The binder covered a patch of its target made up of one face of a helix, the strands beside it and the adjoining loops. Leucine and isoleucine side chains gave this surface a hydrophobic middle, with polar side chains and exposed backbone around it. The target was a YbaB/EbfC family DNA-binding protein from Spelaeibacter cavernicola, and the binder was an 89-residue minibinder. All structures and outcomes here were predicted computationally, and none was verified by experiment.

Target sequence: MSGDDMDALVEAANAKLEHLETSLGALQQIRARFATKDGAVTAEVDGNGALTGLWLDESISEMSAKDVSKLITWASHQAAQLTGVERGKILESLNSTFRAP

Starting binder sequence: MSSSSRSRRLAEAFAEAIEADIERGNARMAISIARAVPNKRIAKKVIRRLARDELFDEDHPDYDDVRRVVEALEEKFGLDVDEVLEEEE

The starting design met the target with its first two helices. Helix 1 presented R9, L10, A13, F14, A17, D21 and R24, while helix 2 presented R28, M29, S32, I33 and A36. Each round made one edit to the baseline, meaning the best design so far, and was compared with it.

## Round 1: M29H

Under the M29H variant, interaction with the target was predicted to be strongly disfavoured. In the baseline, M29 on binder helix 2 rested against S76 of the target helix, but with histidine the binder could not be placed reliably. A rigid, polar ring was probably a poor substitute for the flexible, nonpolar methionine. The starting design remained the baseline.

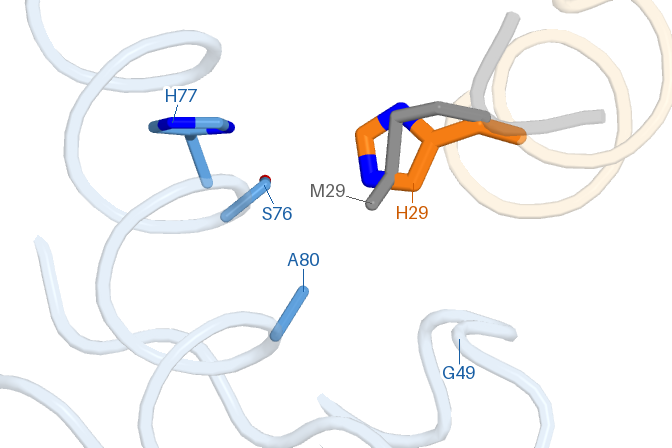
M29H is shown with the old side chain in gray, the new one in orange, and target residues G49, S76, H77 and A80 in blue. The close-ups each come from a single predicted structure, whose polar contacts are dashed; the text counts only contacts that most of the models share.

## Round 2: F14L

As far as predicted binding went, F14L was highly detrimental. F14 on binder helix 1 had lain against L54 and L56 of a target strand, and the variant had no dependable binding mode. Leucine kept the hydrophobic character, so the loss suggested that the reach or flat face of the ring mattered too. The edit was dropped.

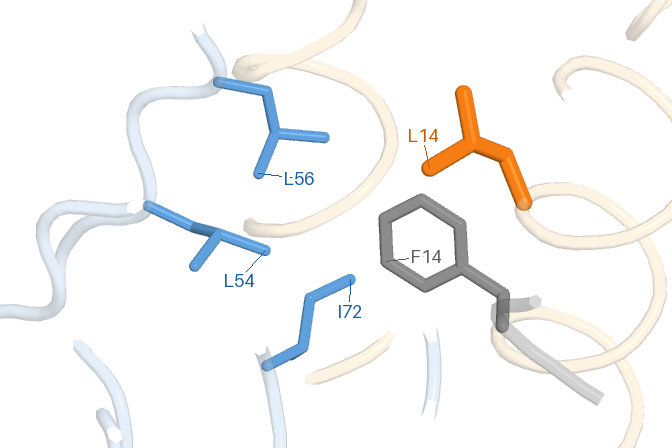
F14L is shown with target residues L54, L56 and I72.

## Round 3: A17Q

For A17Q, the predicted outcome was a large loss of affinity. A17 on binder helix 1 had sat against target I72, with its backbone hydrogen-bonded to target S69. The glutamine variant gave no convincing complex, perhaps because so close an approach between the helices left little room for a long, polar side chain. Alanine stayed.

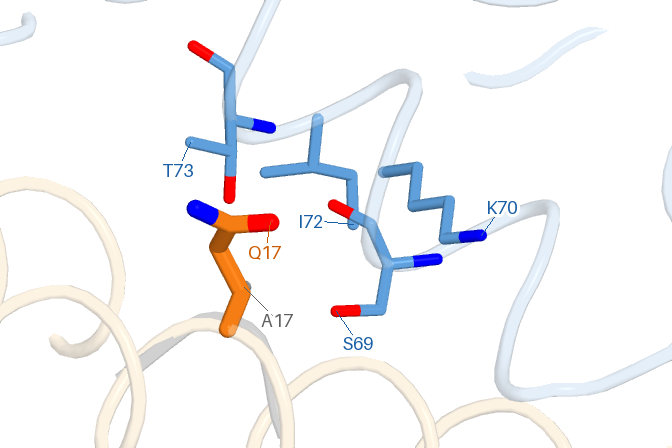
A17Q is overlaid on the baseline's pose, beside target residues S69, K70, I72 and T73.

## Round 4: F14R

With F14R, the modelled interaction was heavily disfavoured. The binder's ring had covered target L54 and L56, and with arginine the docking became uncertain. Burying a charge against leucines was likely to be costly. Together with F14L, this pointed to a need for both bulk and nonpolar character, and F14 was retained.

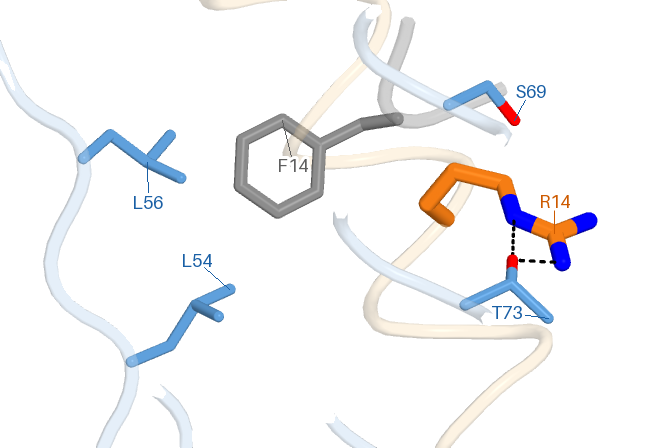
F14R appears alongside target residues L54, L56, S69 and T73.

## Round 5: N26T

For binding to the target, N26T was computed to be very harmful. N26, in the loop between binder helices 1 and 2, had only grazed target H77, yet the variant had no reliable placement. That faint contact did not explain the loss. Asparagine may have supported a turn that the branched threonine adopted less easily. The baseline was unchanged.

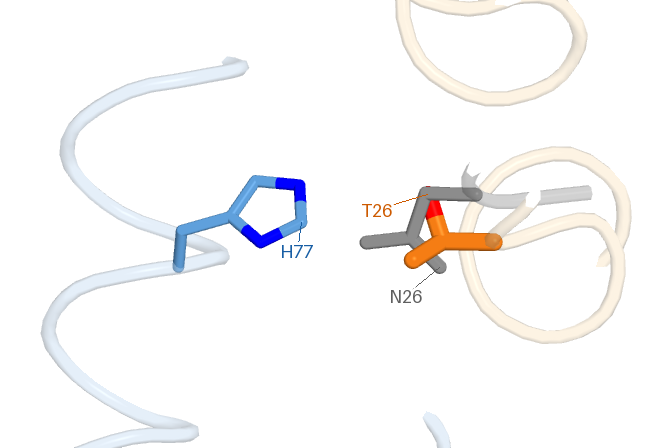
N26T is shown near target residue H77.

## Round 6: A17S

The prediction for A17S was a steep fall in affinity. Serine added only a hydroxyl where binder helix 1 met target S69 and I72, but the bound arrangement was no longer well defined. Like glutamine, serine is larger and more polar than alanine, so both results fitted a snug, nonpolar site. The edit was discarded.

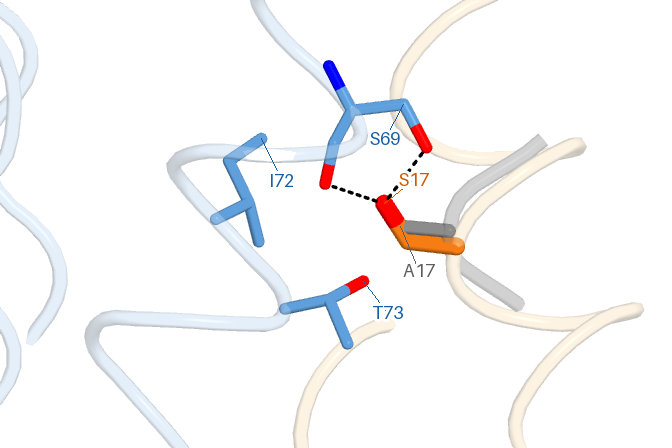
A17S is drawn with target residues S69, I72 and T73.

## Round 7: L10R

Under L10R, association with the target was expected to be much less favourable. L10 on binder helix 1 had made a hydrophobic contact with target L56, and no trustworthy complex emerged with arginine. The charged side chain presumably could not replace that nonpolar packing, even with the target's acidic D57 and E58 nearby. Leucine was kept.

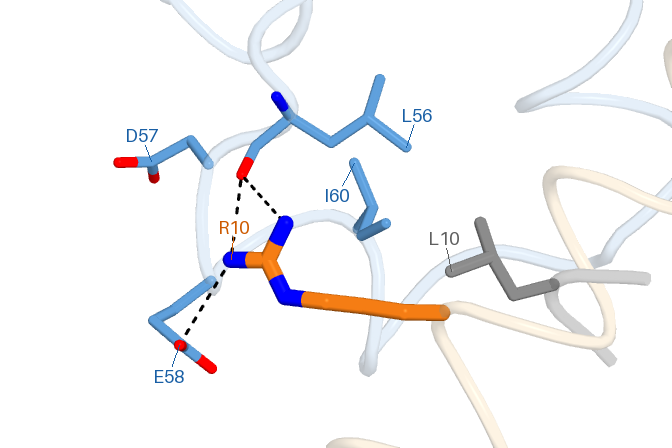
L10R is shown with target residues L56, D57, E58 and I60.

## Round 8: R28A

In terms of predicted binding, R28A was roughly neutral. R28 on binder helix 2 had donated a hydrogen bond to the backbone of N48 in a target loop, whereas alanine made no lasting contact. That bond seemed to be worth little, possibly because water could satisfy the same groups. With no clear gain, the edit was not carried forward.

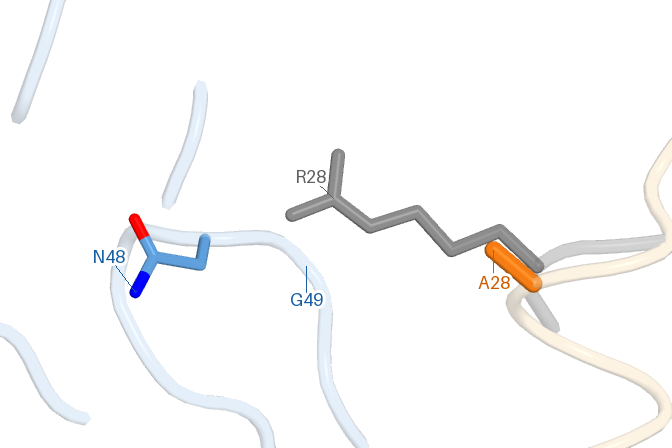
R28A appears beside target residues N48 and G49.

## Round 9: L10G

L10G brought a large predicted loss of affinity. It removed the binder side chain that had met target L56, and the binder's position became uncertain. Glycine also tends to destabilise helices, but the simplest reading of this round and L10R together was that the site needed a hydrophobic side chain. The baseline kept L10.

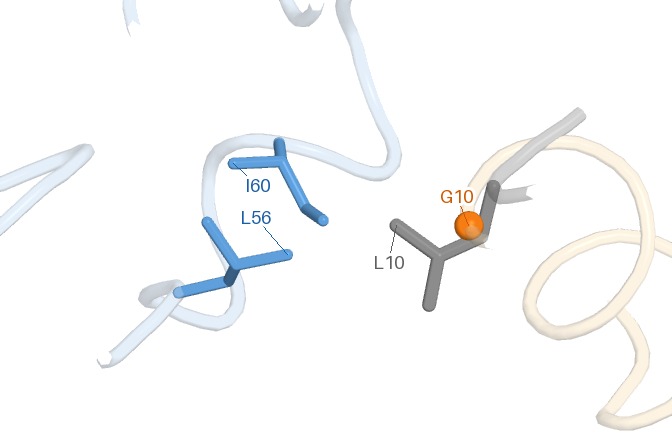
L10G is shown with target residues L56 and I60.

## Round 10: N26P

With N26P, the computed interaction was strongly disfavoured. The binder's loop residue had merely brushed target H77, so contacts again could not account for the lack of a credible complex. Proline and threonine both restrict the backbone more than asparagine does, which suggested that this loop helped to position the two binding helices. N26 stayed.

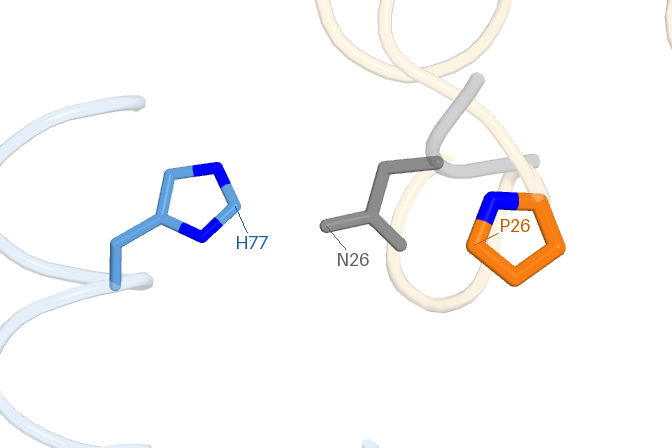
N26P is drawn near target residue H77.

## Round 11: S32V

As far as binding the target went, S32V was predicted to be severely detrimental. S32 on binder helix 2 had nestled against target L51 and hydrogen-bonded to its backbone. The valine variant could not be docked with confidence. Loss of the hydroxyl, crowding by the branched side chain, or both could have been responsible. The edit was set aside.

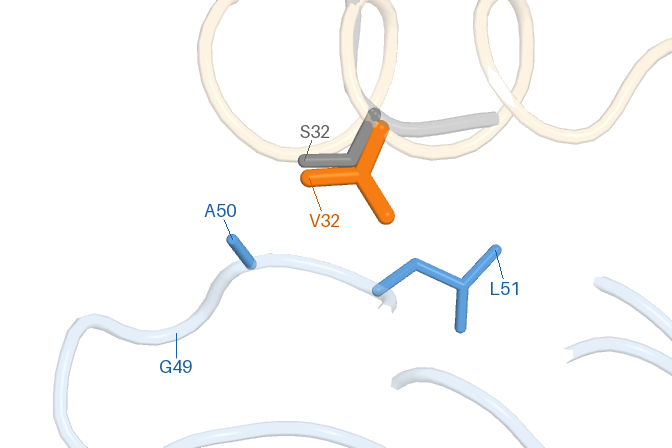
S32V is superimposed on the baseline's pose, with target residues G49, A50 and L51.

## Round 12: A13V

For A13V, the expected result was a sharp drop in affinity. A13 on binder helix 1 had been tucked among A65, V68 and S69 of the target helix, and valine left the binding mode unresolved. Its extra methyl groups probably held the helices apart, much as larger residues may have done at binder position 17. The starting design was still the baseline.

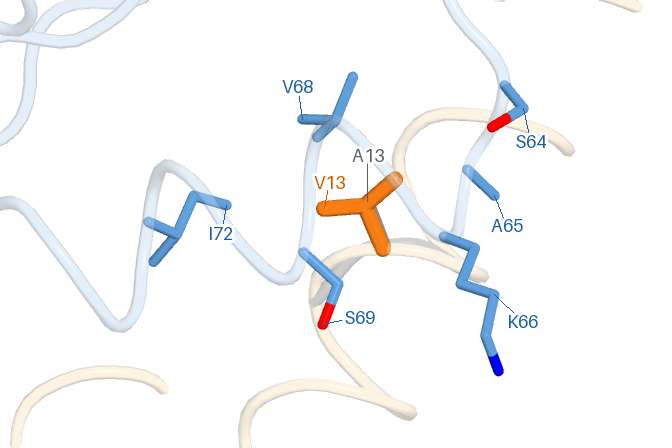
A13V is overlaid on the baseline's pose, among target residues including A65, V68, S69 and I72.

## Round 13: A36N

Under the A36N variant, interaction with the target was predicted to be strongly favoured. A36 on binder helix 2 had touched only target L54. Asparagine kept that contact, added packing against target L51 and formed a hydrogen bond to the L51 backbone. Its short amide seemed well suited to reach the exposed main chain, reinforcing the attachment that binder S32 already made there. A36N was carried forward as the new baseline.

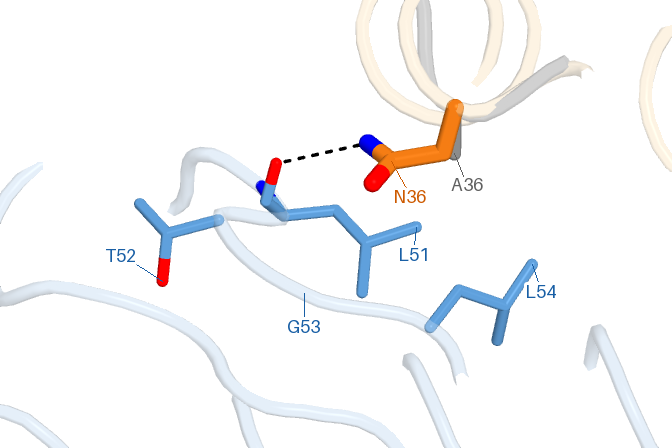
A36N is shown with target residues L51, T52, G53 and L54.

## Round 14: R9M

For modelled binding, R9M was beneficial. R9 on binder helix 1 had hydrogen-bonded to the backbone of target S61 and M63 and leaned on target A65. Methionine gave up those bonds and settled against target I60, S64, A65 and V68.

Other contacts appeared as well: binder M1 touched target S61, binder R6 hydrogen-bonded to that same serine, and binder L10 reached target I60. A flexible, nonpolar side chain probably suited this partly hydrophobic corner better, although the neighbouring gains may have contributed. The baseline now carried both A36N and R9M.

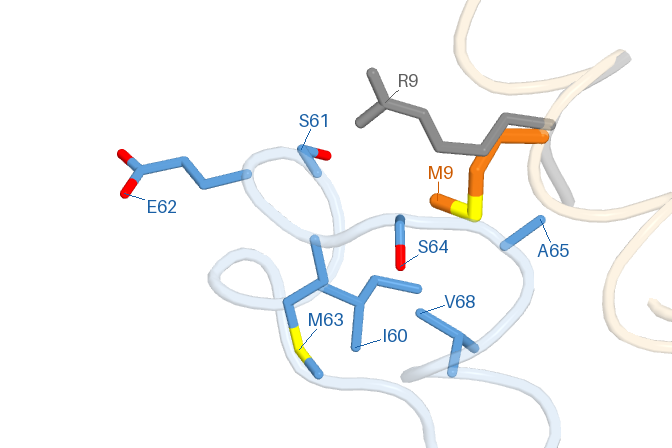
R9M appears with target residues I60 through A65 and V68.

## Round 15: A15V

The predicted outcome of A15V was essentially no change in affinity. Although position 15 lay on binder helix 1 next to F14, neither alanine nor valine made a persistent contact with the target. The contrast with A13V suggested that the cost of added bulk depended on whether it faced the target. The edit was not kept.

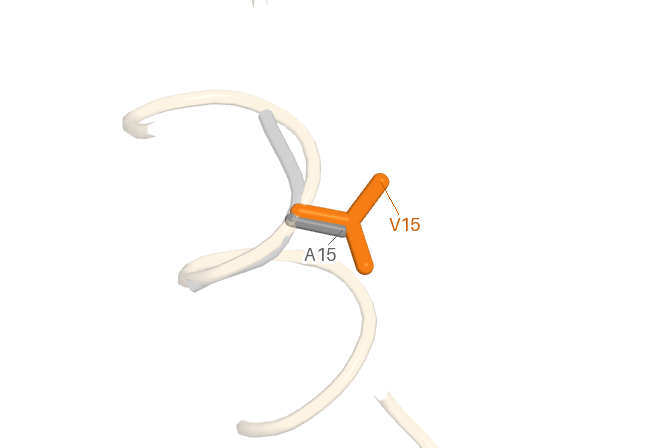
A15V is shown with no target residue close enough to draw.

## Round 16: I42V

With I42V, the interaction was predicted to be largely unaffected. Position 42 on binder helix 3 had no stable contact with the target before or after the edit. Elsewhere, binder M9 lost touch with target S64, and binder L10 with target I60, which implied that those contacts were not essential. The baseline retained I42.

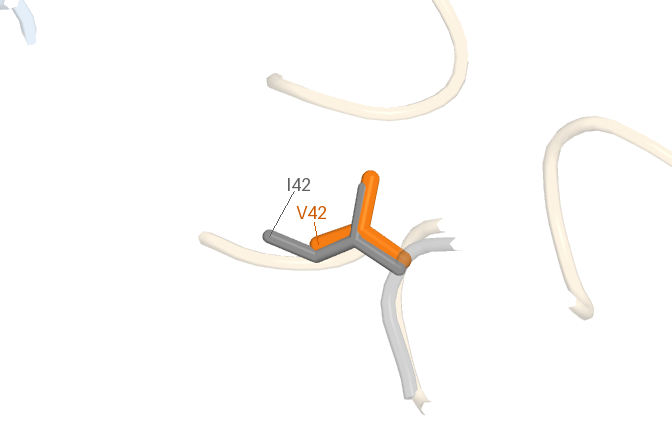
I42V is shown on the binder, with no target residue in range.

## Round 17: K45I

As far as computed binding went, K45I was about neutral. It exchanged a charged side chain for a hydrophobic one on binder helix 3, but neither engaged the target steadily. This probably explained why so marked a chemical change mattered so little. Lysine stayed.

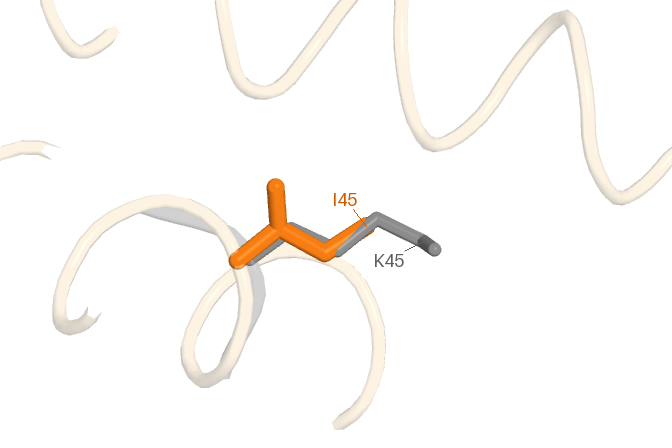
K45I is drawn without target residues, none being near enough.

## Round 18: D21E

For D21E, the prediction was little change in affinity. D21 on binder helix 1 had hydrogen-bonded to target H77, and the longer glutamate kept that bond while also resting against the histidine. Binder S32 gained a contact with target A50, but binder A17 and I33 both lost theirs with target I72. The gains and losses may have cancelled out, and the edit was not adopted.

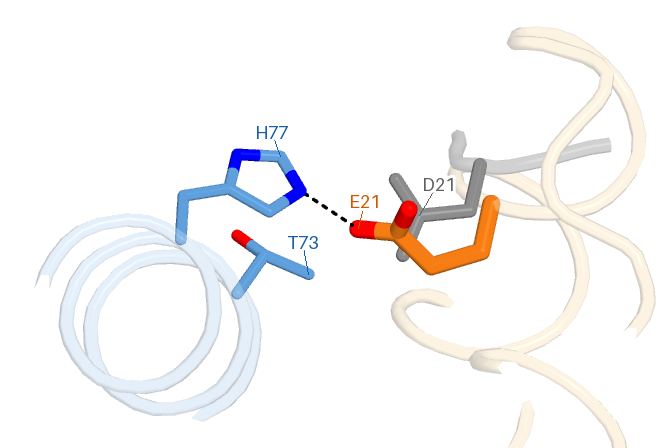
D21E is shown with target residues T73 and H77.

## The resulting design

The best design overall was the starting binder with A36N and R9M. It was predicted to bind far better than the start, and its interface was modelled with confidence. That interface also included a salt bridge from binder R6 to target E58, and packing of binder E12 against target A65 and of binder F14 against target I72.

Final binder sequence: MSSSSRSRMLAEAFAEAIEADIERGNARMAISIARNVPNKRIAKKVIRRLARDELFDEDHPDYDDVRRVVEALEEKFGLDVDEVLEEEE

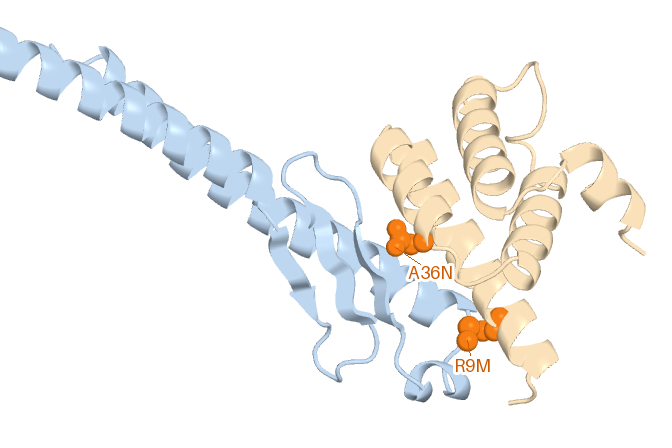
The whole final complex is shown with the target in pale blue, the binder in pale orange, and the side chains changed by R9M and A36N as orange spheres.

## What the target wanted from a binder

On binder helix 1, the predictions favoured nonpolar side chains sized to their sites. Alanine suited positions 13 and 17, where the target helix passed close by. Larger hydrophobic residues suited the adjoining surface: F14 over target L54, L56 and I72, L10 near target L56 and I60, and methionine in preference to arginine at position 9, against target I60, A65 and V68.

On binder helix 2, they favoured short polar side chains, S32 and N36, that could hydrogen-bond to the backbone of target L51, along with the flexible M29 against target S76. There was more freedom elsewhere in the binder: either acidic residue at position 21 paired with target H77, R28 was dispensable, and the edits tried at positions 15, 42 and 45 made little difference.

The binder changes that the predictions argued against were extra bulk at position 13, extra bulk or polarity at 17, arginine or glycine at 10, a smaller or charged residue at 14, histidine at 29 and valine at 32. They also argued against replacing the loop residue N26 with threonine or proline, even though it hardly met the target.